# Mutating a minibinder against a DUF1893 protein

The target was a DUF1893 domain-containing protein from Bacillota, possibly a single domain of it: MDILEYGKEQLIERDLNLLVLKEDKEIVFQSNKMGILPMYEFYRLNFEEEVYVIDKFIGLGASRLLLNSKSKLMGLFTFVISKDAKELLKDNNIEVVKEREVEKILNKDKTDFCPIEKLSMENEKFDVFLEKLEEFIGKMKQK

The starting design was a 65-residue minibinder: NKELEEMKALLRSQGYTEEQTDNRVAEMPFMWDDEGIAPESILEILGIPSEDMLRLFEKYIEKQQ

Predicted complex (target, then binder):
């Protein structure tokens, strides 16, 4: 069984939202936190080894974090990916293995993209995107 | 919450597994309230779109306001 298929089964069995593995199946990060929080927390570890990432949903925000991670991405699986995230990852030579693709992620009023998608689209420089994302996460009153 | 339980019951009646229903419905309030995502987009991301699901979720949201 390849590492991504193994990781997919482990994500389900362990009831996780993000799982990060090394090639020997060692778990270096796991989380069942919701939304952008698992990928953000993995990014903050500054983990510098080769990894395989298994996720439930990847939008532009998660894609930006992953592309700027210190980890070397050897494989990526997600159950769901946004169209824009798939295109961003492809433009950066990452071919995601996925089950479903969604077109747009809208904000509450359906007038624009959701807040995290907008932050990614509006802020070409990663450092600016990251600063604004951290402000957004701070407003969630994360403990 | 009655609406969240009704959504779970609806998904189970449509052949979704218990795990699929419970985990997905549990995420919906966070996606709406904390990440600011539209109900339709939430259902699409979670793979559970339908008019009945949308109506129940919108009713849940109205009760929170």
């Amino acid at each position: 069984m390849d590492i991504l298929e193994y990781g997919k089964e482990q994500l389900i069995e362990r009831d996780l939202n993000l799982l990060v593995l090394k090639e020997d199946k060692e778990i270096v990060f796991q989380s069942n936190k919701m939304g952008i929080l698992p990928m953000y927390e993995f990014y903050r570890l500054n983990f510098e080894e080769e990894v395989y990432v298994i996720d439930k949903f990847i939008g532009l925000g998660a894609s930006r974090l992953l592309l700027n991670s210190k980890s070397k991405l050897m494989g990526l699986f997600t159950f769901v990916i946004s169209k824009d995230a798939k295109e961003l990852l492809k433009d950066n030579n990452i071919e995601v293995v996925k089950e479903r693709e969604v077109e747009k992620i809208l904000n509450k009023d359906k007038t624009d993209f959701c807040p995290i998608e907008k932050l990614s689209m509006e802020n070409e420089k990663f450092d600016v995107f990251l600063e604004k994302l951290e402000e957004f996460i701070g407003k969630m009153k994360q403990k | 919450n009655k609406e969240l339980e009704e959504m779970k019951a609806l998904l189970r009646s449509q052949g979704y597994t218990e795990e699929q229903t419970d985990n997905r419905v549990a995420e919906m309030p966070f996606m709406w309230d904390d990440e600011g995502i539209a109900p339709e987009s939430i259902l699409e991301i979670l793979g559970i779109p339908s008019e009945d699901m949308l109506r129940l979720f919108e009713k849940y949201i109205e009760k929170q306001q």

The binder met the target through its second helix, its third helix and the loop between them. Helix 2 lay against the target's M34, G35, I116 and M140, with polar contacts to D15 and N17. The loop hydrogen-bonded to the target backbone at L106 and K108, and helix 3 rested on target F57, V102 and I105.

All structures and changes in binding described here were computational predictions, unconfirmed by measurement. Each candidate was built from and compared with the reference, the best design up to that point. Mutations always refer to the binder.

## W32→Y

W32, in helix 2, lay against target K108 and hydrogen-bonded to it through its own backbone. Tyrosine was computed to be favorable, and this candidate became the reference. Y32 kept both interactions, while binder R24 gained a salt bridge to target D15. The smaller ring may have let the helix settle differently, although the local contacts did not explain the gain.

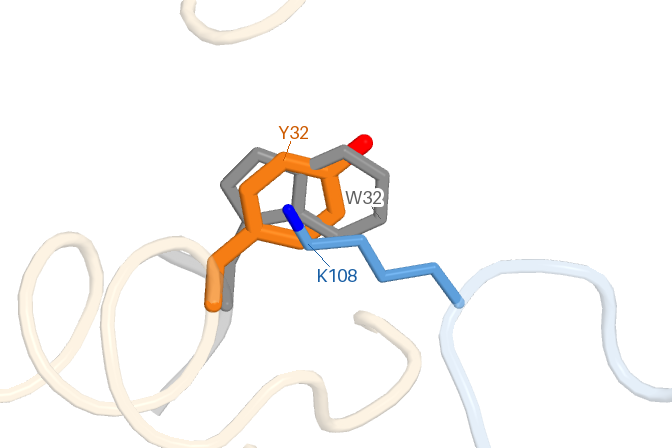
W32→Y beside target K108, with the old side chain in gray, the new one in orange and target residues in blue. Here and below, any dashes link polar atoms that lie close in one sampled model; the text follows the consensus of the predictions, so the two can differ.

## E35→L

E35, also in helix 2, packed against target G35, I116 and M140 and hydrogen-bonded to the backbone of I36. The change to leucine was computed to be unfavorable and was dropped. L35 touched target F136 and M140 but lost the other contacts. Despite the hydrophobic surroundings, glutamate's combination of reach and a polar tip seemed to fit better.

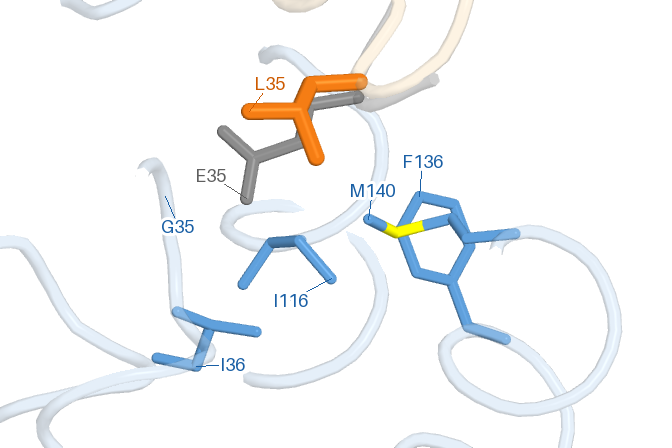
E35→L with target G35, I36, I116, F136 and M140.

## D33→W and E44→F

D33 in helix 2 only grazed target K108. E44 in helix 3 touched target V102 and used its own backbone to hydrogen-bond to R100. Together, the mutations were computed to be neutral, so the reference stood. W33 remained peripheral, while F44 kept the hydrogen bond and lay against target V80, R100 and V102. Broader contact did not bring better predicted binding.

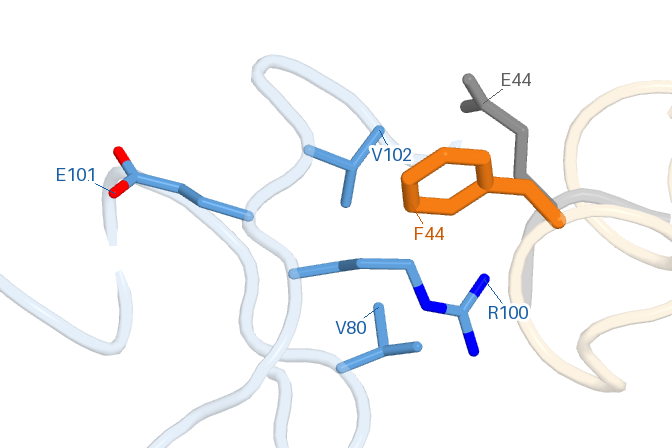
E44→F with target V80, R100, E101 and V102.

## E35→T

Threonine replaced the glutamate that spanned target G35, I36, I116 and M140. This was computed to be strongly unfavorable and was discarded. No reliable binding pose emerged, so the new contacts could not be read. Threonine's short, branched side chain probably lacked the reach, and it also tends to suit helices poorly.

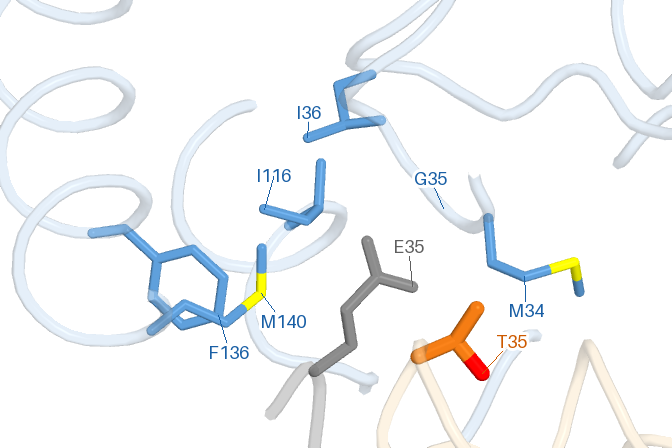
E35→T with target M34, G35, I36, I116, F136 and M140.

## E35→H

Histidine was next placed where E35 bonded to the target's I36 backbone and packed against G35, I116 and M140. It was computed to be strongly unfavorable, leaving the reference unchanged. H35 lost target I116 but kept the other contacts, including the hydrogen bond. That bond alone therefore seemed insufficient, and the side chain's shape or charge probably mattered too.

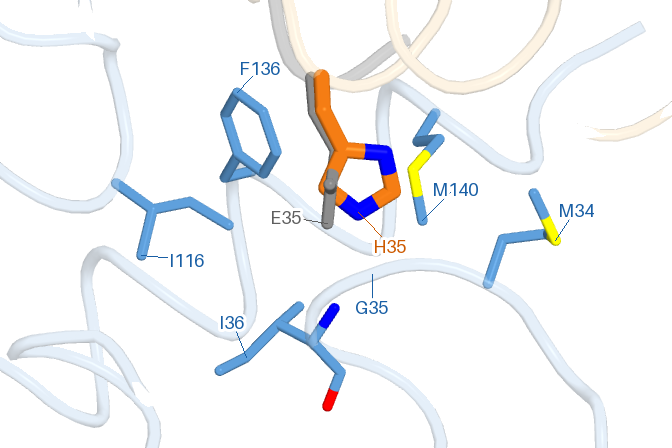
E35→H with target M34, G35, I36, I116, F136 and M140.

## E35→D and E44→Q

This candidate shortened E35, which reached the target's I36 backbone and I116, and removed the charge from E44, beside target R100 and V102. The pair was computed to be strongly unfavorable and was set aside. The model could not place the binder with confidence. Given the earlier results at position 35, aspartate's shorter reach was the likelier cause, but the two mutations were not separated.

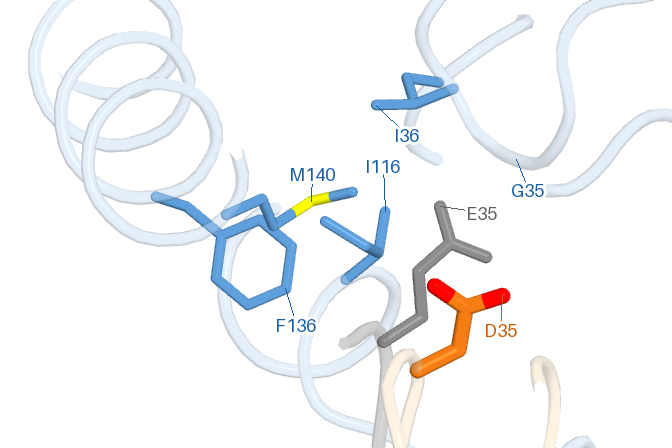
E35→D with target G35, I36, I116, F136 and M140.

## S41→N and K59→A

S41 in helix 3 touched target I105 and hydrogen-bonded to the backbone of L106. K59 in helix 4 had no lasting target contact. The combination was computed to be favorable and became the reference. N41 kept serine's contacts and added a hydrogen bond to the target's K104 backbone, while A59 stayed clear of the interface. An amide can donate and accept hydrogen bonds at separate atoms, which plausibly suited this exposed backbone, though neither mutation was tested alone.

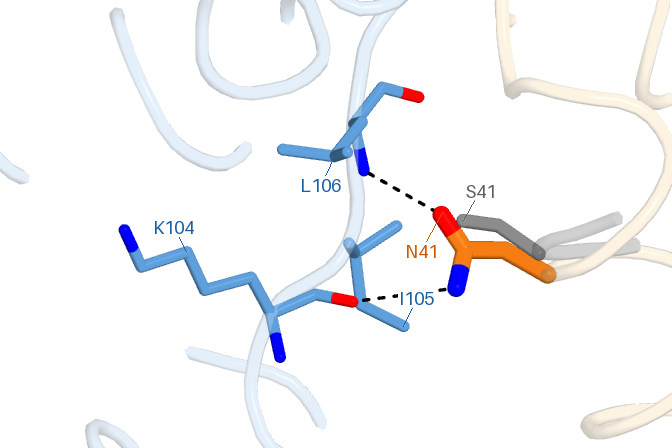
S41→N with target K104, I105 and L106.

## D34→M

In the reference, D34 of helix 2 touched target M140 and hydrogen-bonded to the backbone of K141. Methionine was computed to be neutral and was not adopted. It lay against target M140 and K143, but the hydrogen bond disappeared, and binder E35 lost contact with M140. These gains and losses may have cancelled.

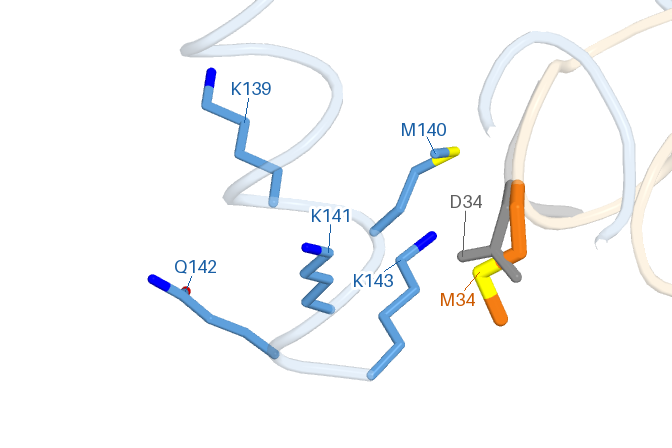
D34→M with target K139, M140, K141, Q142 and K143.

## D34→M and A38→S

D34, next to target M140 and K141, was mutated together with loop residue A38, which touched target L106 and shared a backbone-to-backbone hydrogen bond with it. The computed effect was neutral, and the reference stayed. The methionine made the same trade as before, again separating binder E35 from target M140. S38 preserved the L106 contacts and reached target K110, apparently to little effect.

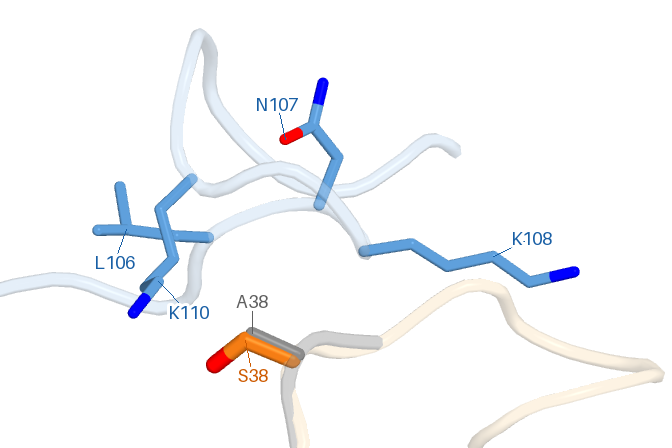
A38→S with target L106, N107, K108 and K110.

## A26→E

A26 in helix 2 only brushed target M34. Glutamate was computed to make little difference and was not kept. E26 packed against that methionine, and its backbone hydrogen-bonded to target K143. These contacts may have been too peripheral to matter.

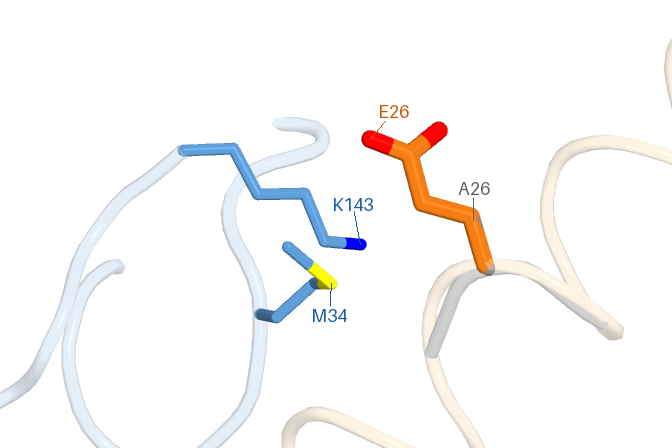
A26→E with target M34 and K143.

## A38→S

Here A38, the loop residue paired with target L106, was mutated alone. Serine was computed to be neutral, so the reference held. S38 again added contact with target K110. The hydrogen bond to L106 needed only backbone atoms, which probably explained why either small residue served.

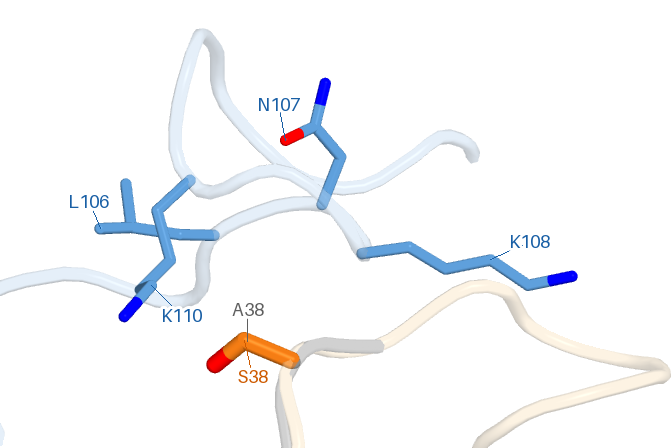
A38→S with target L106, N107, K108 and K110.

## M31→F

M31 in helix 2 had no consistent contact with the target. Phenylalanine was computed to be strongly unfavorable and was rejected. F31 touched target G35, but the binder shifted and its E35 lost contact with target M140. The rigid ring probably did not fit the available space, so gaining one contact disturbed the wider interface.

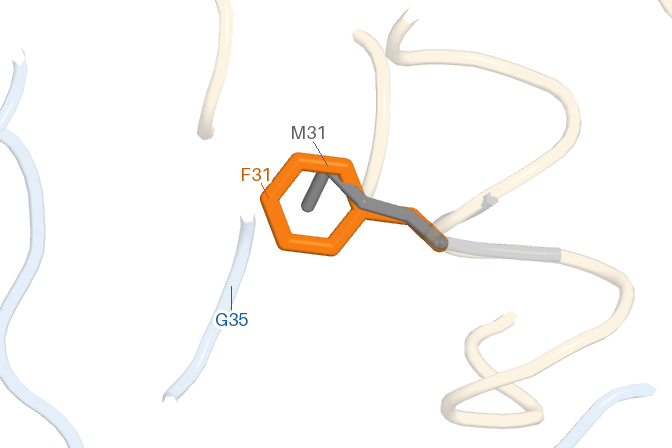
M31→F beside target G35.

## A26→E, D34→M and P49→E

A26 grazed target M34, D34 contacted target M140 and K141, and P49, in the loop after helix 3, had no stable contact. The three mutations together were computed to be neutral and were not carried forward. E26 packed against target M34, the new methionine met M140 and K143, and E49 just reached R100. Binder A38 gained target K110, while binder E35 lost M140. The small changes around the rim seemed to bring no net benefit.

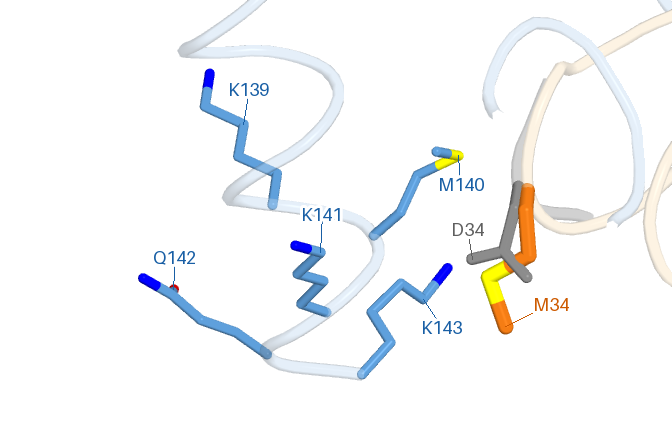
D34→M with target K139, M140, K141, Q142 and K143.

## E19→Q and A38→S

E19 in helix 2 had started near the like-charged target D15 but made no persistent contact in the reference. A38 was still paired with target L106. Mutating both was computed to be neutral, and the reference remained. Q19 only skimmed D15, and S38 added its usual contact with target K110. There was probably little repulsion left for glutamine to relieve.

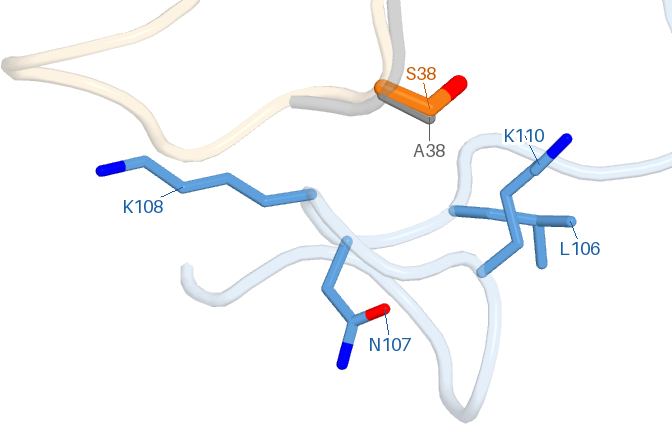
A38→S with target L106, N107, K108 and K110.

## A38→R and E44→L

A38 sat against target L106, and E44 beside target R100 and V102. This pair was computed to be strongly unfavorable and was abandoned. No trustworthy pose was found. Arginine may have crowded the loop or been repelled by target K108 and K110. Position 44 had accepted phenylalanine in another pair, but a cost from leucine could not be excluded.

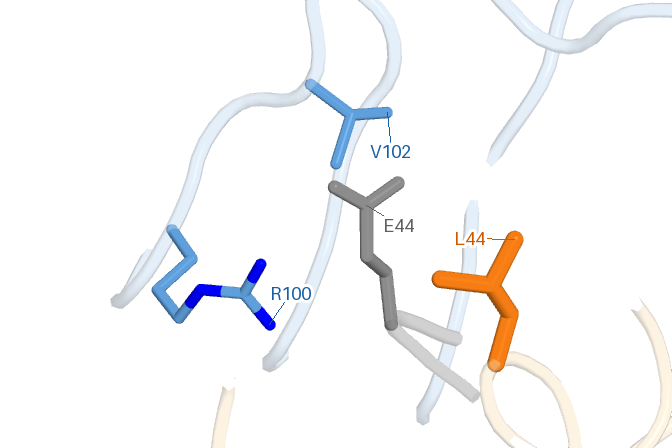
E44→L with target R100 and V102, with the candidate laid onto the reference's pose.

## P29→I, D34→M and A38→S

P29 in helix 2 made no sustained target contact, whereas D34 contacted target M140 and K141, and A38 contacted L106. This candidate was computed to be favorable and became the reference. I29 stayed off the target, the methionine packed against target M140 and K143, and S38 added K110. This time binder E35 kept its contact with M140.

D34→M with A38→S had been neutral on the same reference, which pointed to P29→I as the deciding change, at least in their company. Proline lacks the backbone NH needed for a helical hydrogen bond, so replacing it may have steadied helix 2.

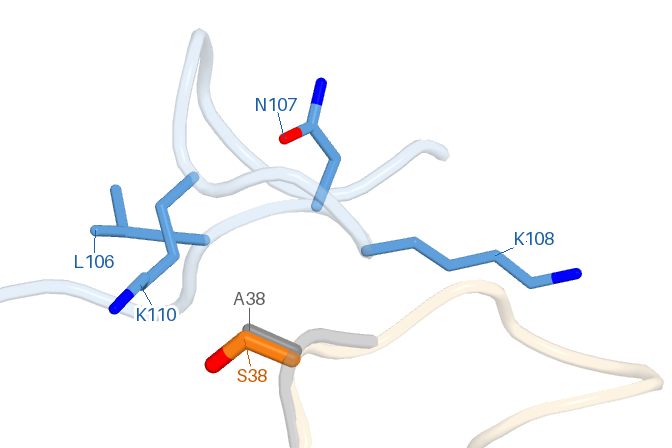
A38→S with target L106, N107, K108 and K110.

## The resulting design

The best design overall carried P29→I, W32→Y, D34→M, A38→S, S41→N and K59→A. Its interface was modelled with confidence, and the mutations together were computed to be strongly favorable relative to the start.

Its sequence was: NKELEEMKALLRSQGYTEEQTDNRVAEMIFMYDMEGISPENILEILGIPSEDMLRLFEAYIEKQQ

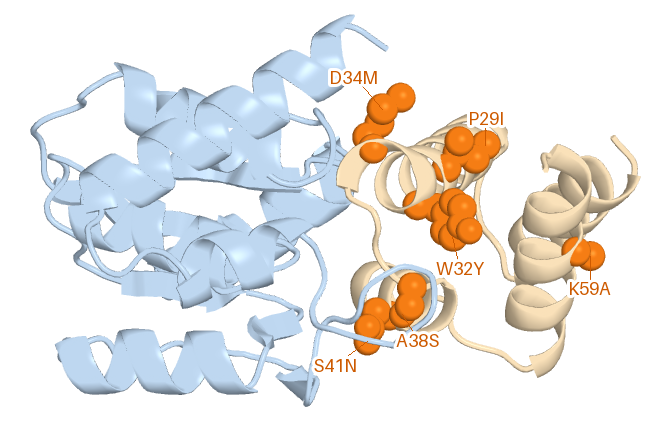
The final complex, with the target in pale blue, the binder in pale orange and side chains that differ from the start as orange spheres.

## What this target wanted from a binder

Above all, the predictions favored keeping glutamate at binder position 35, where it bonded to the target's I36 backbone while packing against G35, I116 and M140. They also favored tyrosine over tryptophan at 32, beside target K108, and isoleucine over proline at 29, alongside methionine at 34 and serine at 38.

Along the target's K104 to K108 loop, the favored arrangement used backbone hydrogen bonds from binder G36 and a small residue at 38. Asparagine at 41, adopted together with K59→A, added side-chain bonds to the same stretch.

Several untested binder residues also carried the modelled interface. Hydrophobic F30 covered target M34, L37 and M140, while I37 and I45 surrounded target I105. Polar N23, R24, E27 and E40 paired with target D15, N17 and K110.

Extra contact at binder positions 26, 34 or 44 brought no clear predicted gain in itself. The predictions argued against shorter, hydrophobic or ring-shaped replacements for E35, a bulky aromatic at 31, and arginine at 38 combined with leucine at 44.